# A minibinder against a DUF1905 domain-containing protein

A methionine on a β-strand marks this site on the target, a DUF1905 domain-containing protein from the Terrabacteria group. In the starting model of the 75-residue binder, aromatic side chains from helices 1 and 3 surrounded it, while helix 4 lay along a target helix.

Target sequence: MKFVSQLTVVEADNAGIVVPAEVVDSLNGGKHPKVSVTLNGFTYRSSIASMGGQYLIPCSKARRTEGKLEVDVPYEIEIALDTAPREVEIPEELAAHFAEHPAVKAAWDAMSYSNQLRLVTPALNAKKPETRARNIEKIIAQLAGN

Starting binder: GLSDEETFYRLFMLILRQIRRRKEYGDDVEIDEETLEEMKRLYNKFSEEDRDDFIEYFLNFSDFDTVLEIIDKIQ

This is the structural model for those sequences.
Amino acid sequence: MKFVSQLTVVEADNAGIVVPAEVVDSLNGGKHPKVSVTLNGFTYRSSIASMGGQYLIPCSKARRTEGKLEVDVPYEIEIALDTAPREVEIPEELAAHFAEHPAVKAAWDAMSYSNQLRLVTPALNAKKPETRARNIEKIIAQLAGN
Amino acid sequence: GLSDEETFYRLFMLILRQIRRRKEYGDDVEIDEETLEEMKRLYNKFSEEDRDDFIEYFLNFSDFDTVLEIIDKIQ
Repeated sequence: MKFVSQLTVVEADNAGIVVPAEVVDSLNGGKHPKVSVTLNGFTYRSSIASMGGQYLIPCSKARRTEGKLEVDVPYEIEIALDTAPREVEIPEELAAHFAEHPAVKAAWDAMSYSNQLRLVTPALNAKKPETRARNIEKIIAQLAGN
Repeated sequence: GLSDEETFYRLFMLILRQIRRRKEYGDDVEIDEETLEEMKRLYNKFSEEDRDDFIEYFLNFSDFDTVLEIIDKIQ
């Protein structure tokens, strides 16, 4: 689906793409539609939620920098439902540990998507190798009951 | 009570305001007790699906370190 819209500031440095209600309705993607978003030649995956009487797709500062996106500037925007499975990216080090420790893997598989995401996100976004390693050790310790 | 959309929005704004306070007054600014209890109350109203949606939405929106810290405190 294609439409013209802009990014608006929500609070502090946070911004979202305003999606017209008729576009959200036409997507028929449920309460919080999962979408692929393209604007200004930049594509990313996100979701839509109702925020204070508007429908917004989050657009982080990092994404605005990468896409050279400005607030309150009109763009031609294309969105489509993202039907890819909701699976958490598993760090290579954690996947290796799972292969050697089936009980830890079973504990991981029993967790909800949001809890898996919450645990793995600090490791996936760590800038320093020692921070990544420490975060992965925390995940393993929690799954092992430590 | 609040609708699911209102609960989602209110919790979202409480967390964003805490993020703003840390930018203004320093990373060690604590969440006041009344705000933390309201965050817990709102978060506990979510179904598992709404929690998944909320966490995924917020991580695409703002500073994930502060968001994840708050989620750890309120669950």

All structures and binding outcomes here were computed, not measured. Each round tested a binder substitution against the working design, the best so far.

## The flanking arginines

With D72E, the predicted interaction was undisturbed. Asp72, in binder helix 4, had formed a salt bridge with target Arg118, which the longer glutamate only grazed. That bridge appeared dispensable, and the starting sequence remained the working design.

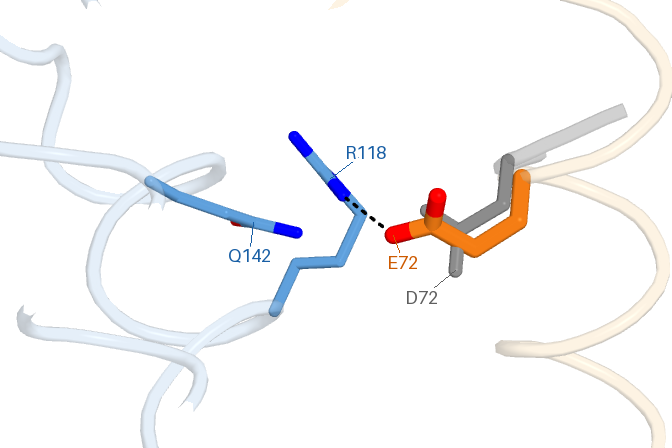
D72E near target Arg118 and Gln142, with the old side chain gray, the new one orange and target residues blue. In every panel, a dashed line is a polar contact in that particular model; the description keeps to bonds found in a majority of the models.

E56D probably made no difference to predicted affinity and was not kept. Glu56, in helix 3, had paired with target Arg86 and leaned on Tyr113. The shorter aspartate lost the salt bridge but touched both residues and hydrogen-bonded to the tyrosine, perhaps in compensation.

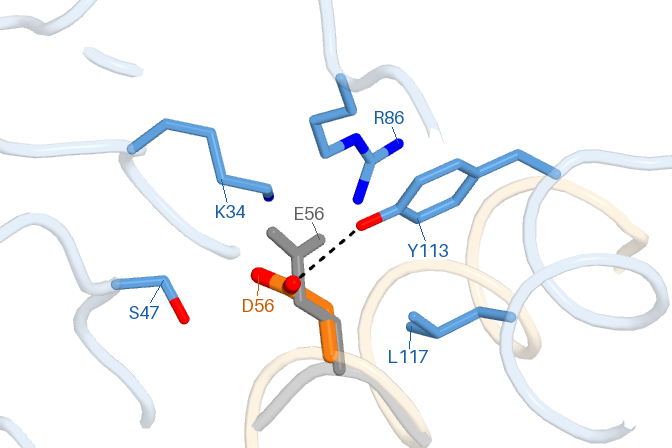
E56D with target Lys34, Arg86 and Tyr113.

## The binder's phenylalanines

F61L was computed to be about equivalent to the working design and was set aside. Phe61, in the loop after helix 3, had covered target Val10, Asn14, Ala15 and Pro58. Leucine reached all but Ala15, apparently an adequate nonpolar cover, although helix 1 contacts rearranged.

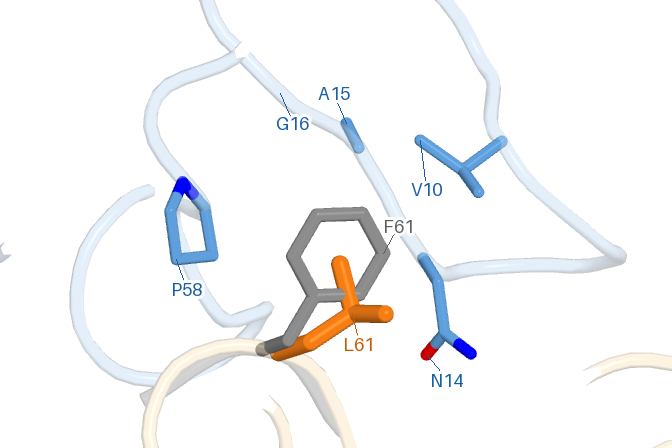
F61L with target Val10, Asn14, Ala15 and Pro58.

F8V underperformed the working design in the prediction and was dropped. From helix 1, Phe8 had spanned target His32, Ala49 and Met51, the central methionine. Valine only brushed Met51 and was probably too short to cover this patch.

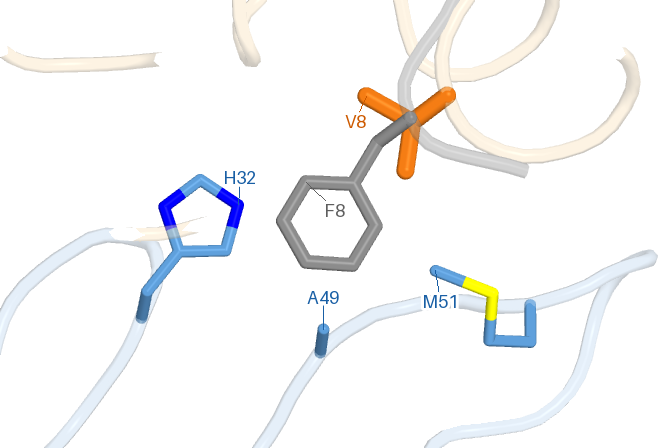
F8V with target His32, Ala49 and Met51.

F64M left modelled binding essentially unchanged, so Phe64 stayed. In helix 4, its ring had rested against target Thr121 and Asn125. Methionine retained only Thr121, suggesting that a flexible nonpolar chain could serve here.

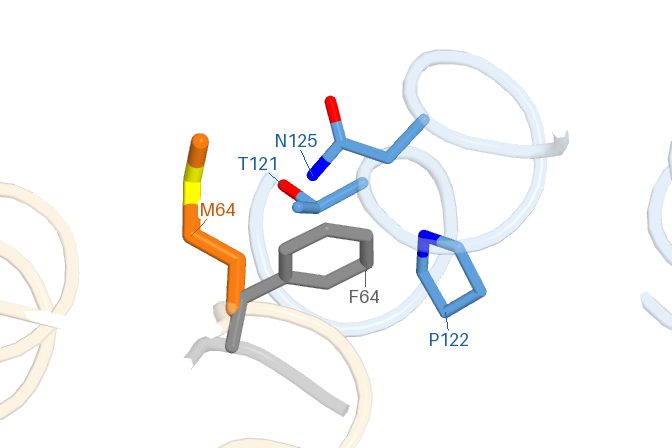
F64M with target Thr121, Pro122 and Asn125.

## Helix 3 and the polar rim

N60L looked neutral for predicted affinity and was not adopted. Asn60, at the end of helix 3, had touched target Pro58 and hydrogen-bonded to Arg63. Leucine kept Pro58 and exchanged the bond for contact with Ser46, seemingly an even trade.

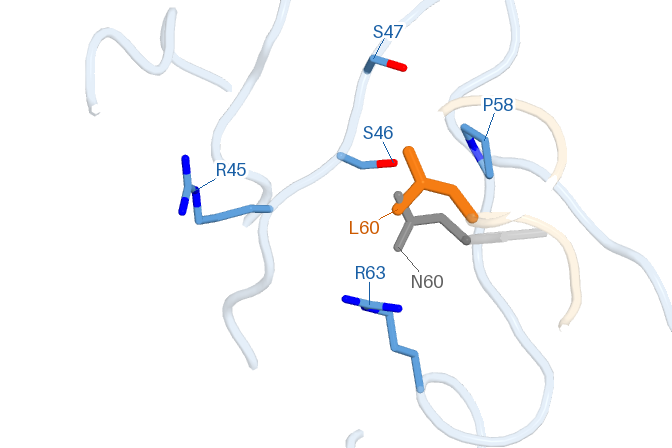
N60L with target Ser46, Pro58 and Arg63.

D53Y was predicted to be far worse than the working design and was discarded. Asp53, in helix 3, had hydrogen-bonded to target His32 and formed salt bridges with Lys34 and Arg86. Tyrosine touched His32, Ser47 and Ala49 and bonded to the Ile48 backbone, but lost the bridges. A bulky neutral ring was evidently a poor replacement for a carboxylate in this basic cluster.

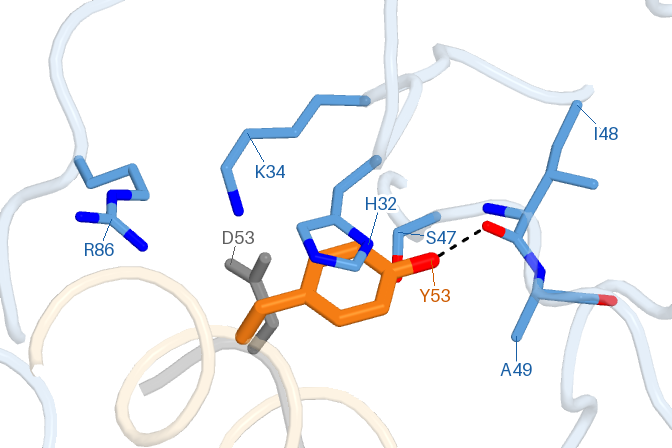
D53Y with target His32, Lys34, Ile48 and Arg86.

S62H roughly matched the working design in the calculation and was left out. Serine and histidine at this loop position both merely skimmed target Asn14, so little was gained or lost.

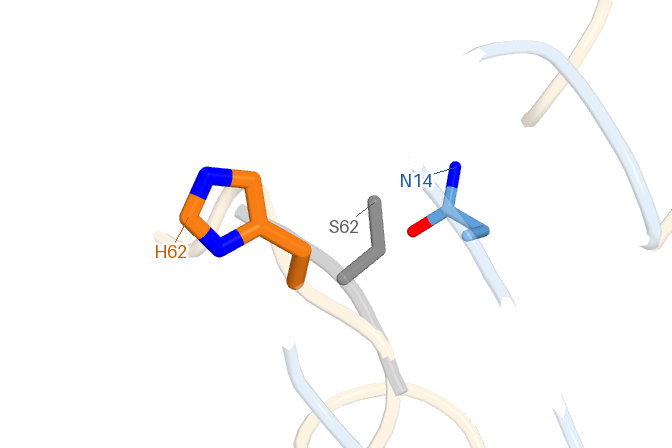
S62H beside target Asn14.

## Around the target's Val10–Ala15 turn

With F61I, the modelled interaction was undermined, and Phe61 stayed. Isoleucine in the binder loop kept target Asn14 and Pro58 but lost Val10 as well as Ala15. Helix 1 contacts changed much as they had with leucine, so the likelier problem was the fit of a β-branched side chain.

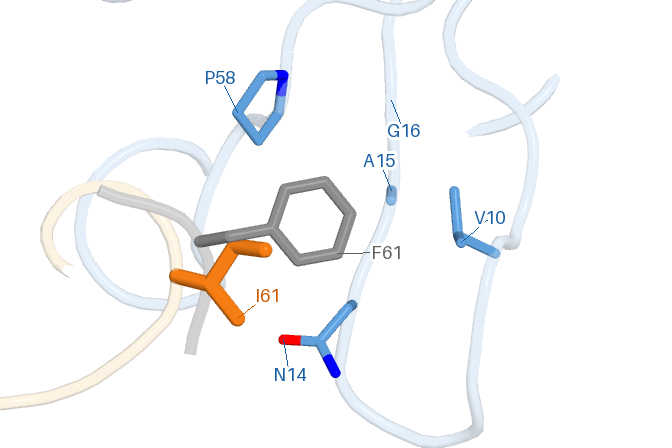
F61I with target Val10, Asn14, Ala15 and Pro58.

K23T seemed to have no effect on predicted affinity and was not retained. Lys23, in helix 1, had paired with target Asp13, whereas threonine made no lasting contact. Either this peripheral bridge mattered little, or a new one between binder Glu56 and target Lys34 offset it.

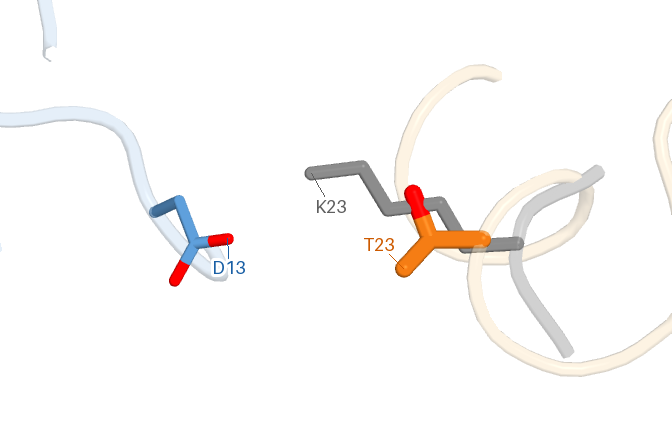
K23T near target Asp13.

## The ends of helices 3 and 4

N60G was computed to bind better and became the working design. Asparagine's contacts with target Pro58 and Arg63 gave way to a main-chain hydrogen bond between binder Gly60 and target Ser60. Binder Ser62 also bonded to the target's Asp13 backbone, and binder Phe12 reached Val10. Having no side chain probably let the end of helix 3 approach more closely than asparagine or leucine had allowed.

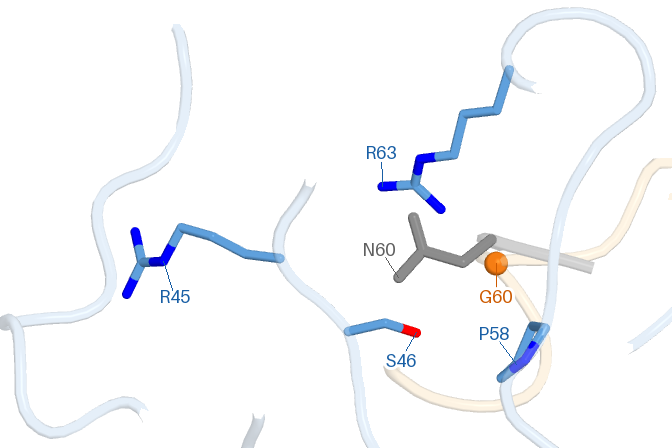
N60G with target Ser46, Pro58 and Arg63.

Q75D was on a par with the new working design in the prediction and was not carried forward. The binder's C-terminal glutamine had only glanced off target Arg118. Aspartate formed a salt bridge with it, but that brought no evident benefit, perhaps because a chain end is mobile and solvated.

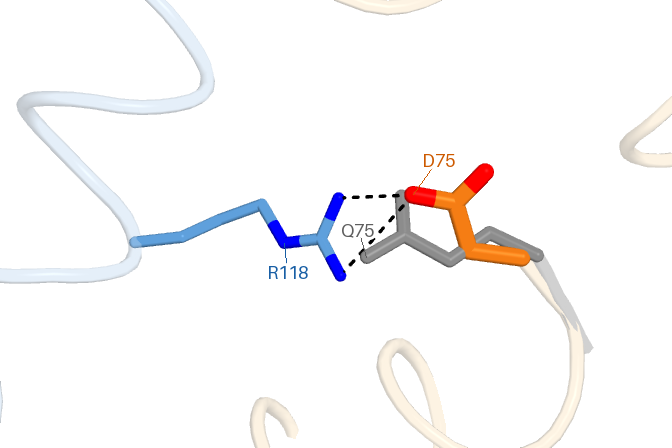
Q75D beside target Arg118.

With L59S, the predicted interaction was reinforced, and Ser59 joined Gly60 in the working design. Leu59, in helix 3, had pressed against target Leu117 and Arg118, while serine scarcely reached Leu117. In helix 1, Met13 gained contact with target Glu11, and Ile19 and Arg20 with Ala12, though some other contacts lapsed. Removing bulk may have let the binder settle differently, since serine's own contacts did not explain the gain.

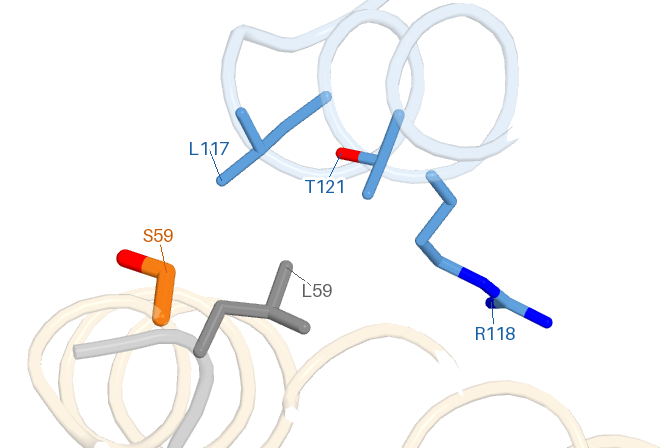
L59S with target Leu117, Arg118 and Thr121.

## The tyrosines around Met51

Y9N brought a likely loss of predicted affinity and was rejected. Tyr9, in helix 1, had lain across target Met51 and Gly52. Asparagine kept Met51 and bonded to the Ser50 backbone but lost Gly52. The new bond apparently could not replace a broad ring over this flat stretch.

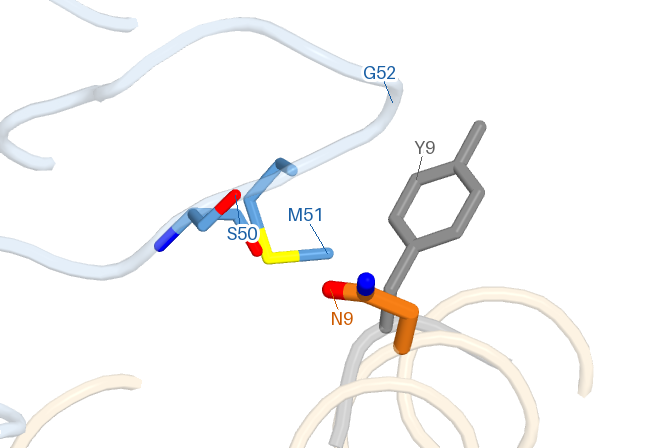
Y9N with target Ser50, Met51 and Gly52.

Y57F came out worse than the working design in the model, so Tyr57 stayed in helix 3. Both rings touched target Ile48, Ala49, Met51 and Pro58, but phenylalanine lost Ser47 and the hydrogen bond to the Leu56 backbone. Binder Ser62 also lost a bond to target Asn14. The hydroxyl probably anchored the ring while satisfying a main-chain polar group.

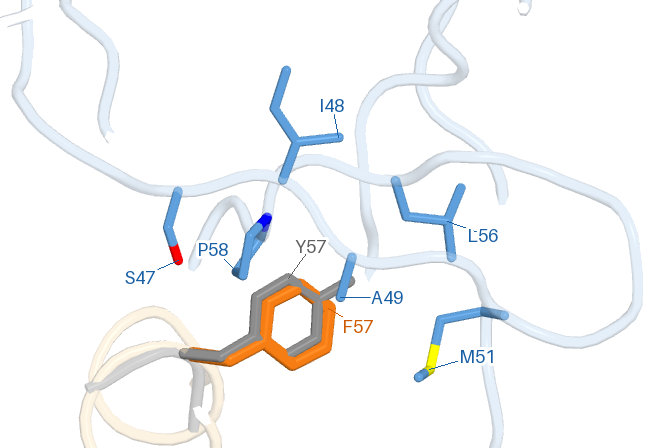
Y57F with target Ser47, Met51, Leu56 and Pro58.

## The binder's C-terminus and connecting loop

Q75I fell far short of the working design in predicted binding and was discarded. By now, terminal Gln75 hydrogen-bonded to target Arg118, which isoleucine hardly reached. The whole binder shifted, and distant helix 1 contacts with target Lys31, His32 and Ser50 rearranged. Given the earlier tolerance of aspartate, a polar terminus may suit this arginine, but the local change hardly explained so large an effect.

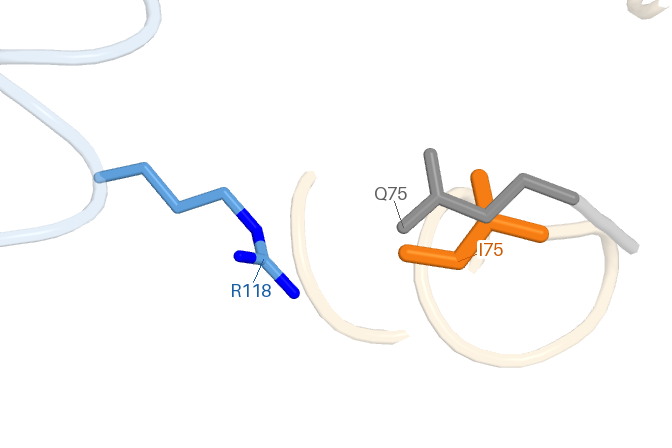
Q75I beside target Arg118.

With F61Y, the computed interaction was weakened, and Phe61 was kept. Phenylalanine in this loop now touched target Asn14 and Pro58. Tyrosine added Val10, but its hydroxyl found no hydrogen bond to the target, and helix 1 contacts rearranged. An unsatisfied polar tip may have been costly, though the contacts did not settle the cause.

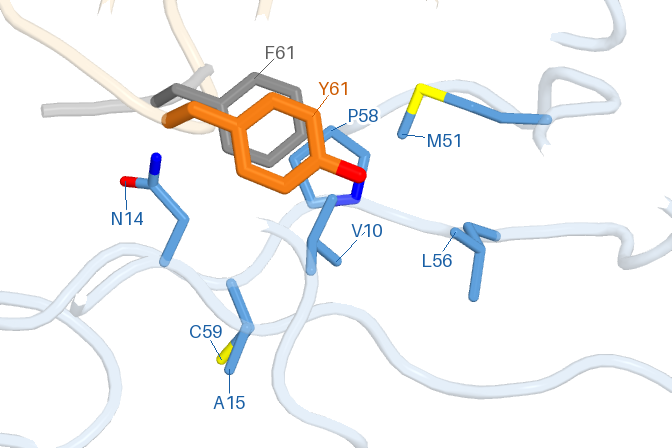
F61Y with target Val10, Asn14 and Pro58.

## What the target wants

The best design overall carried L59S+N60G and was predicted to bind far better than the start, with a confidently modelled interface.

Final binder: GLSDEETFYRLFMLILRQIRRRKEYGDDVEIDEETLEEMKRLYNKFSEEDRDDFIEYFSGFSDFDTVLEIIDKIQ

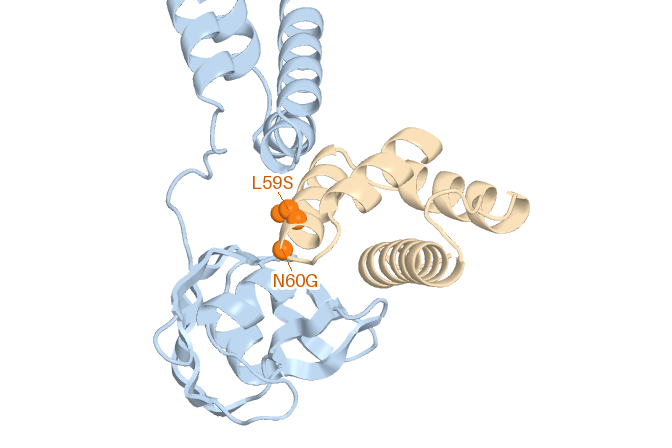
The final complex, with the target pale blue, the binder pale orange and the side chains that differ from the start as orange spheres.

The predictions favored broad aromatics at binder positions 8 and 9 around target Met51, and tyrosine at 57, with its hydroxyl bonded to the target's Leu56 backbone. They favored binder Asp53 beside target His32 and Lys34, and phenylalanine or leucine at 61 over target Pro58. At the end of helix 3 they preferred small residues: glycine at 60 for a main-chain bond to target Ser60, and serine at 59.

Binder positions 23, 56, 62, 64 and 72 tolerated the substitutions tried, and position 75 accepted glutamine or aspartate. The models argued against shrinking the rings at 8 and 9, removing the Tyr57 hydroxyl, putting a bulky neutral residue at 53, using isoleucine or tyrosine at 61, and ending the chain in isoleucine.